# Substitutions in a minibinder against DndE

The target is the archaeal DNA sulfur modification protein DndE.

Target sequence: MKWTKLKTDISLIQVKWMLTKLKISEEMSEYLDYLSNKLGLRRNIICRLAVGRSLAEVKSVKDFKPKNSSGFEFNRYTLTGESDSIFKALINQHEGRKLTDDQYFPKFLRNHIERGVVLLYEEYEKINSPVDFLVGLVDFNKY

Starting binder sequence: MSEEEKEKQKKLGEYLVQFVILVNIADKDDPEIKEAEKKVKELKTLDELYEYLNKVLKKFFKN

The two are predicted to dock like this:
Amino acid sequence: MKWTKLKTDISLIQVKWMLTKLKISEEMSEYLDYLSNKLGLRRNIICRLAVGRSLAEVKSVKDFKPKNSSGFEFNRYTLTGESDSIFKALINQHEGRKLTDDQYFPKFLRNHIERGVVLLYEEYEKINSPVDFLVGLVDFNKY
Amino acid sequence: MSEEEKEKQKKLGEYLVQFVILVNIADKDDPEIKEAEKKVKELKTLDELYEYLNKVLKKFFKN
Repeated sequence: MKWTKLKTDISLIQVKWMLTKLKISEEMSEYLDYLSNKLGLRRNIICRLAVGRSLAEVKSVKDFKPKNSSGFEFNRYTLTGESDSIFKALINQHEGRKLTDDQYFPKFLRNHIERGVVLLYEEYEKINSPVDFLVGLVDFNKY
Repeated sequence: MSEEEKEKQKKLGEYLVQFVILVNIADKDDPEIKEAEKKVKELKTLDELYEYLNKVLKKFFKN
């Protein structure tokens, strides 16, 4: 009886996770694959870097308009890993208010990924060296 | 938003990038980095997060 309830609870959690999907545009998917191949990093790690890079821009992503939703699809917790609460907190801070969970995911998280991927791509193209690019990201004193 | 607040927001974005690199790429198995990941979840204010990330990142990237 206790075991049967646990299995039912796990099944409901799995269904909820299947409904928590985020899709990015086809163009950003191409940039993401390009960066993934150049840096030797998985797509979800690049997306996490992209969020941080986008948060360094002061302008809100509330009015960001993705070109389409025909690209890669991510599950929320595969995308953010153990750090979903950090991403949500910093995105809320960037907006200056507490977003609802439905506003944070997928819209604001997606918009930060979309903007951040472009910024990372453009910066990589200027450097065109995986090692120099990654070292530049961790240069604590460059500002 | 003041210029000071803009600079702090920029720094927080940069710190998140560097933290992602530590946790997922560079020192992912380091017990101190795993402790930092847990500690960050416990912080409740932007100022606490800023100060803590600054401290941790200085240790691993500046030294």

Every structure here is predicted, and every verdict on binding is computed from those models rather than measured.

## 1. Q9Y and G13F

Q: What are Q9Y and G13F, both in the binder's first helix, likely to do to binding?

A: Likely diminish it greatly, so the starting design remains the parent. Binder Q9 hydrogen-bonds to the backbone of target L55 and rests against target H94, while binder G13 only grazes the target's G52, R53, L55 and A56. The variant cannot be placed reliably. A ring may not fit where glycine sat, or the glutamine's hydrogen bond may be missed; the pair leaves these possibilities unseparated.

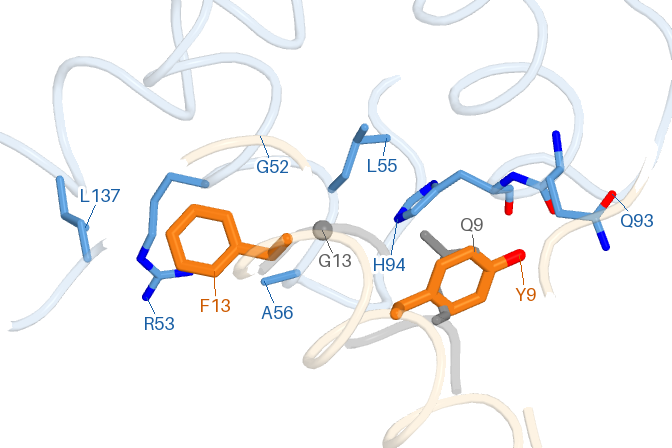
Q9Y and G13F, with old side chains in gray, new ones in orange, and target residues including G52, L55 and H94 in blue. In every panel, a dashed line is a polar contact in that particular model; only those that persist from model to model count as bonds in the text.

## 2. N54I

Q: How does predicted affinity change with N54I, in the binder's third helix?

A: Predicted affinity falls, and the parent stays. The asparagine brushes target F140, whereas the isoleucine makes no lasting contact. So faint a contact does little to explain the decline.

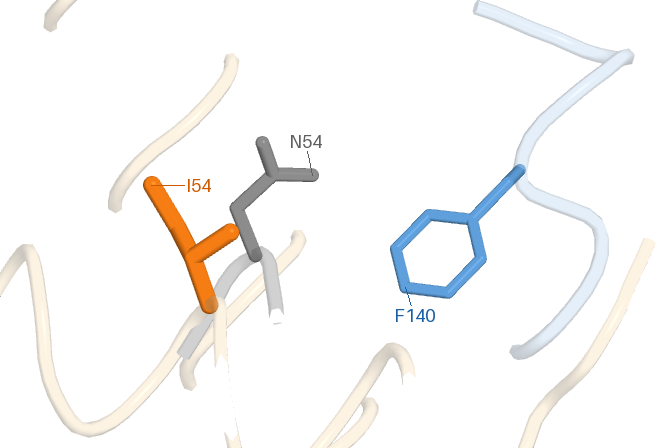
N54I beside target F140.

## 3. M1V and K58L

Q: Is the interaction with the target likely to be reinforced by M1V and K58L?

A: No, likely undermined severely, and neither is kept. At the binder's N-terminus, M1 leans on target V58, while K58 in its third helix lies against target F140. The variant has no dependable binding position. Both new side chains are shorter and may fail to reach their partners, though either substitution could be responsible.

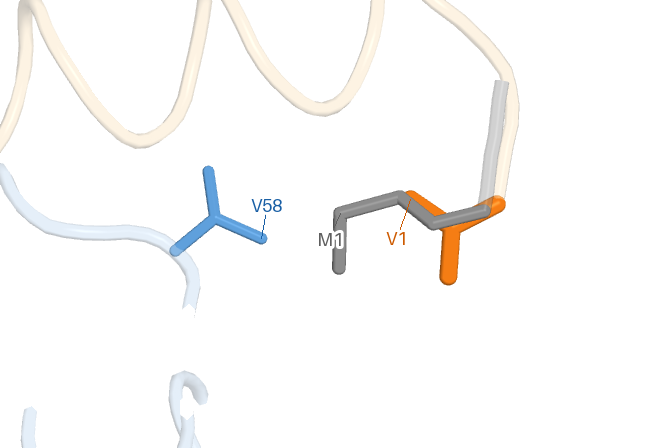
M1V near target V58, with the variant laid onto the parent's pose.

## 4. V17F and N24Q

Q: What are the first-helix substitutions V17F and N24Q likely to do to binding?

A: Likely diminish it sharply, so the parent stands. Binder F17 meets the same target residues as the valine: G52, R53 and L137. Binder Q24 keeps a hydrogen bond to target R48 but leaves target I45. The binder also shifts, separating its K6 from target V58 and its Q9 from target L55 and H94. Added bulk may be levering that end of the helix away.

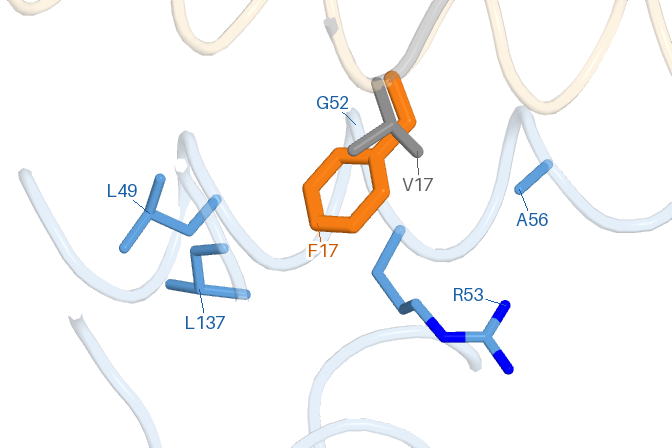
V17F among target G52, R53 and L137, with the parent laid onto the new pose.

## 5. L16Y

Q: What change in predicted affinity results from L16Y, in the binder's first helix?

A: Predicted affinity falls steeply, and leucine stays. Binder L16 nestles against the target's G52, F87 and L90, a nonpolar patch between helices. With tyrosine, no trustworthy arrangement emerges, suggesting that the patch cannot accommodate the larger ring, its polar hydroxyl, or both.

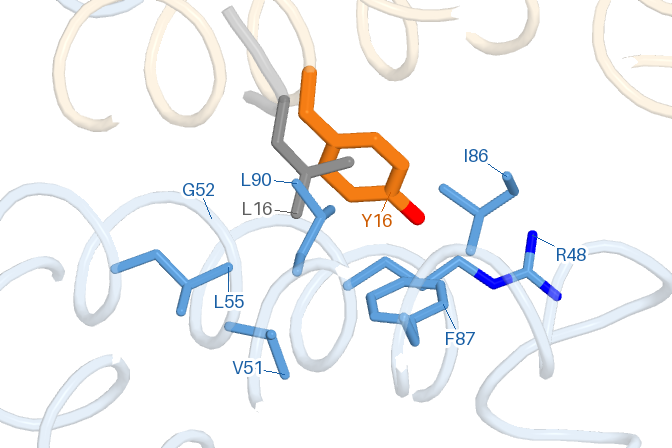
L16Y with target G52, F87 and L90 among its neighbours.

## 6. N24D

Q: Is the interaction likely to be reinforced by N24D, in the first helix?

A: No, likely left as is, and the parent is retained. The aspartate still touches target I45 and turns the hydrogen bond with target R48 into a salt bridge, while binder V17 loses touch with target R53. The cost of drawing water away from a charged group may offset the new attraction.

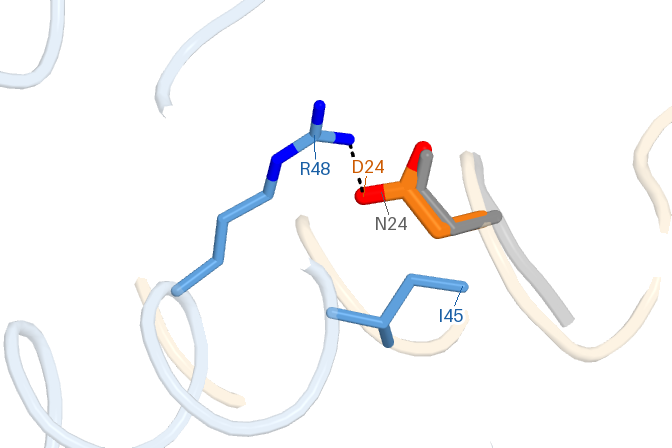
N24D beside target I45 and R48.

## 7. K62G

Q: What's K62G, in the binder's C-terminal tail, likely to do to binding?

A: Likely enhance it, and this variant becomes the parent. The lysine's hydrogen bond to target N141 disappears, and glycine supplies no stable contact in return. Elsewhere, binder E37 comes near the similarly charged target E82. Neither change accounts for the gain, though glycine might let the tail relax.

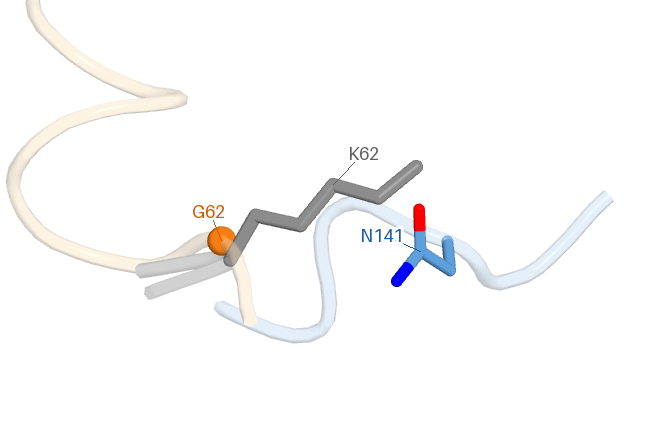
K62G near target N141.

## 8. V23A

Q: How does predicted affinity respond to V23A, in the first helix?

A: Predicted affinity rises, and V23A joins K62G in the parent. Neither valine nor alanine here holds a contact with the target. Nearby, however, binder L16 gains target V51, binder V17 gains target L49, and binder F19 gains target I86. Meanwhile, binder V17 leaves target R53, and binder K41 loses its salt bridge and packing with target E82. A smaller side chain plausibly lets the helix settle more snugly onto the nonpolar surface.

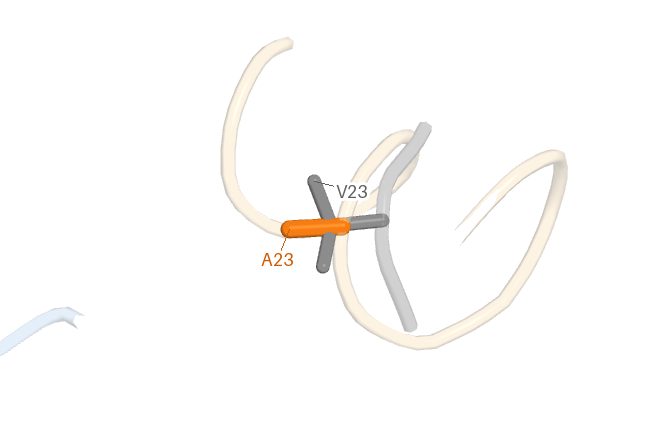
V23A, with no target residue close enough to be drawn.

## 9. D27P and K41P

Q: Is the interaction likely to be reinforced by D27P and K41P?

A: Yes, likely reinforced, and both pass into the parent. Binder position 27, in a loop, engages the target neither before nor after. Position 41, in the binder's second helix, sits against target S85 as either lysine or proline.

Elsewhere, binder K11 gains a hydrogen bond to the backbone of target K142, and binder E37 settles against target E82, which the like-charged binder D29 also approaches. Losses include the hydrogen bond from binder N24 to target R48 and the contact of binder I25 with target L41. Proline restricts the backbone and may favor a suitable shape, but neither substitution can be credited alone.

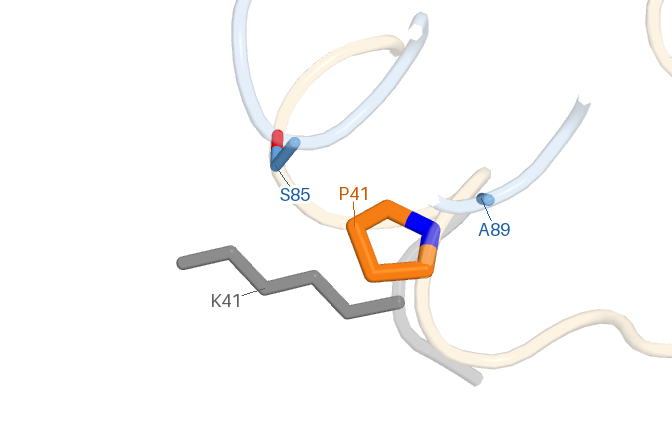
K41P beside target S85 and A89.

## 10. K34E

Q: What's K34E, in the binder's second helix, likely to do to binding?

A: Likely nothing, so the parent keeps its lysine. Reversing the charge removes a salt bridge with target E82 and leaves the glutamate without a regular partner on the target. That bridge apparently contributes little.

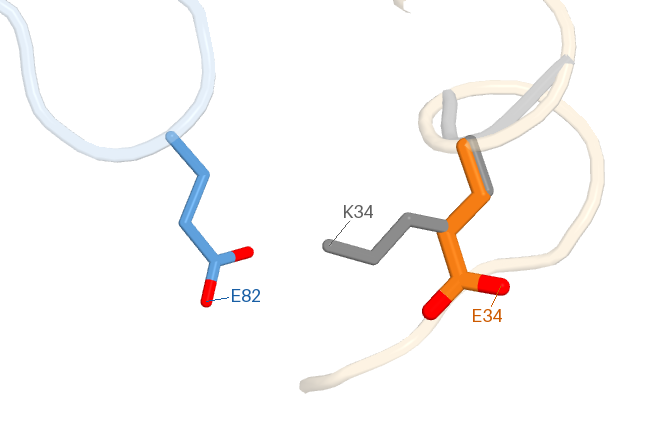
K34E near target E82.

## 11. L16K

Q: What happens to predicted affinity with L16K?

A: Predicted affinity falls a long way, and the variant is set aside. In this parent, the first-helix leucine is surrounded by target V51, G52, F87 and L90. With lysine, the binder's placement becomes uncertain, probably because burying a charge there is costly. Together with L16Y, this suggests a site selective for a nonpolar side chain of about leucine's size.

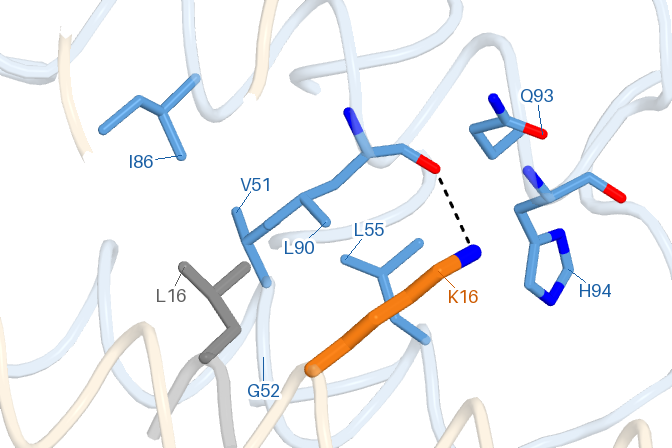
L16K among target residues including V51, G52 and L90.

## 12. F19Y

Q: Is the interaction likely to be reinforced by F19Y, in the first helix?

A: No, likely left as is, and the parent is unchanged. Either ring lies against target I86, so there seems to be room for the hydroxyl but no reward for it. Binder D29 moves away from target E82, and binder E37 loses its packing against target S83, with little net effect.

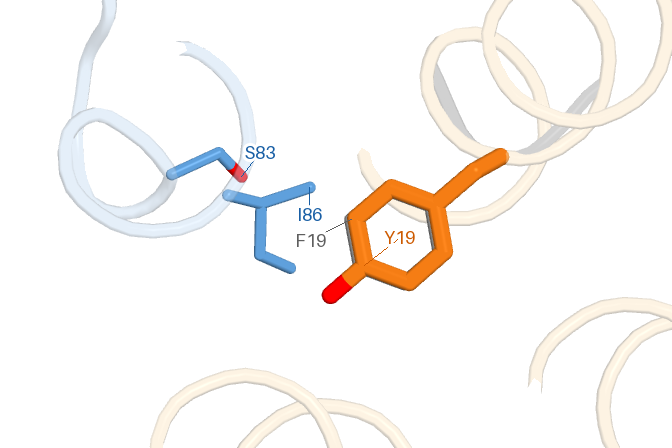
F19Y beside target S83 and I86.

## 13. E37Y and L46T

Q: What are E37Y in the second helix and L46T in the third likely to do to binding?

A: Likely very little, and neither is carried forward. Binder Y37 still covers the target's E82, S83 and I86. It sheds the glutamate's repulsion with target E82, but also the hydrogen bonds to target S83 and S85. Binder T46 keeps the leucine's contact with target Q93 and adds a hydrogen bond to it. Gains and losses may cancel, or each may be small.

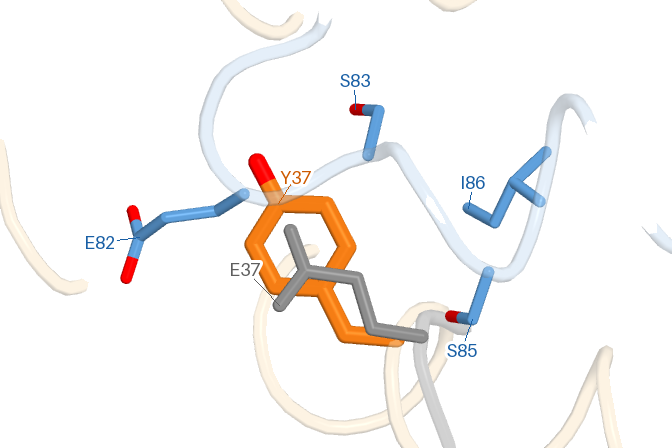
E37Y with target E82, S83, S85 and I86.

## 14. E14D

Q: What change in predicted affinity follows E14D, in the first helix?

A: Predicted affinity holds steady, and the parent stays. The glutamate only skims target G52 and K142, and the aspartate is just as loosely associated with target G52 and A56. Shortening a peripheral side chain while preserving its charge seems to disturb little.

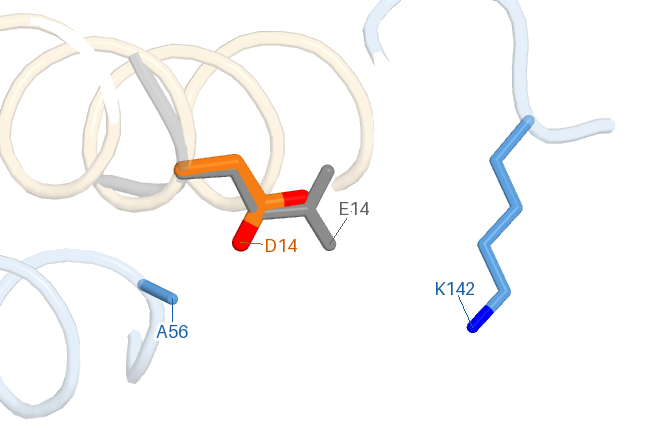
E14D near target A56 and K142.

## 15. V17P and E37K

Q: Is the interaction likely to be reinforced by V17P and E37K?

A: No, likely undermined badly, and both are dropped. The binder docks in a different way. Its residue 17 trades target G52 and L137 for target R48, keeping target L49, while its residue 37 abandons the target's E82 to I86 stretch for target F140 and N141. A mid-helix proline could distort the main binding face, although its effect is not isolated from the charge reversal.

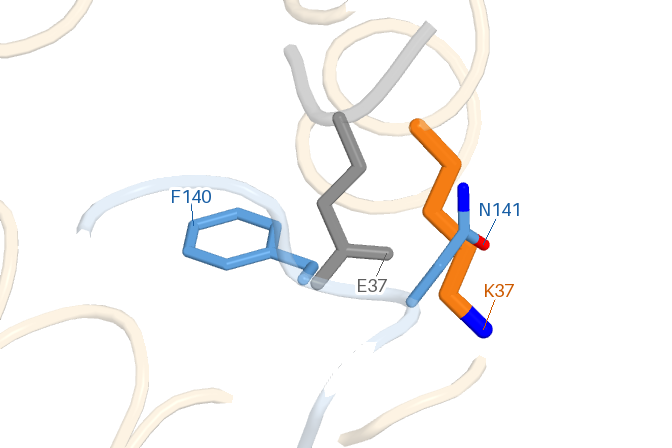
E37K near target F140 and N141, with the parent laid onto the new pose.

## 16. V17Q

Q: What's V17Q, in the first helix, likely to do to binding?

A: Likely nothing, so valine stays. Glutamine keeps the contacts with target L49 and G52 and adds a hydrogen bond to the backbone of target L49. In exchange, binder residues 17 and 21 part from target L137, and binder V20 from target F87. The flexible side chain's new bond may compensate for the lost packing.

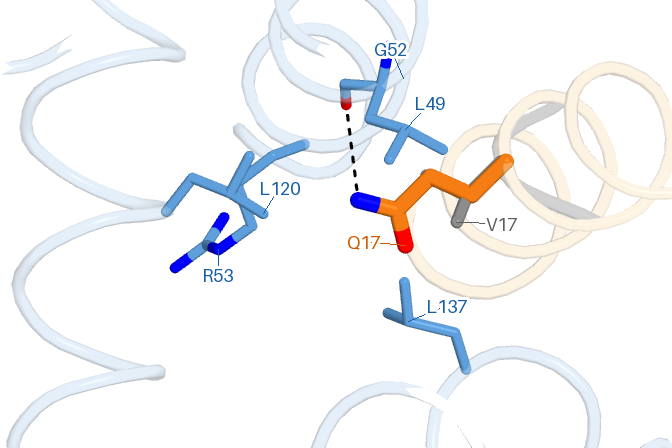
V17Q among target residues including L49, G52 and L137.

## The resulting design

The best design carries V23A, D27P, K41P and K62G. Its interface is modelled with confidence, and its predicted binding is far better than that of the start.

Final binder sequence: MSEEEKEKQKKLGEYLVQFVILANIAPKDDPEIKEAEKKVPELKTLDELYEYLNKVLKKFFGN

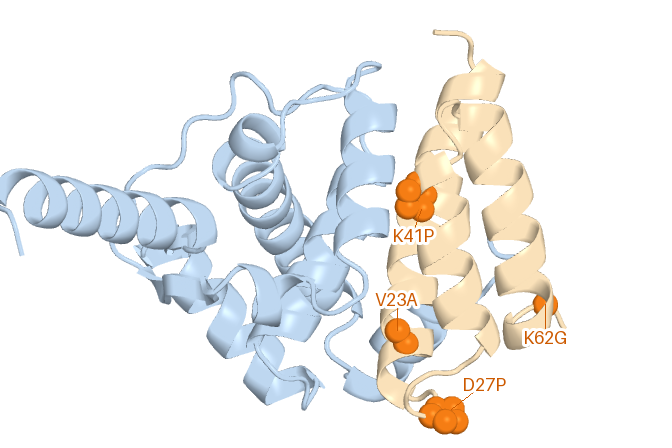
The whole final complex, with the target pale blue, the binder pale orange, and side chains that differ from the start as orange spheres.

## What DndE wants from a binder

The predictions favor a largely nonpolar first-helix face, with binder L16, V17, V20 and I21 covering the target's L49, V51, G52, F87, L90, L137 and V138. Leucine at binder position 16 is the clearest preference, while position 17 accepts valine or glutamine. Binder Q9 and Q18 add hydrogen bonds to the target backbone at L55 and L137.

On one flank, binder Y15, L57, K58 and F61 gather around target F140. On the other, binder V40 and an aromatic ring at position 19 meet target I86. Salt bridges to target R48 or E82 appear to matter little. The predicted gains come instead from positions with little direct contact: alanine at binder position 23, glycine at 62, and prolines at 27 and 41 together.

The predictions argue against tyrosine or lysine at binder position 16 and isoleucine at 54. They also disfavor Q9Y with G13F, M1V with K58L, V17F with N24Q, and V17P with E37K. Although those pairs leave individual blame open, they suggest avoiding added bulk or a helix-breaking residue where the first helix lies closest to the target.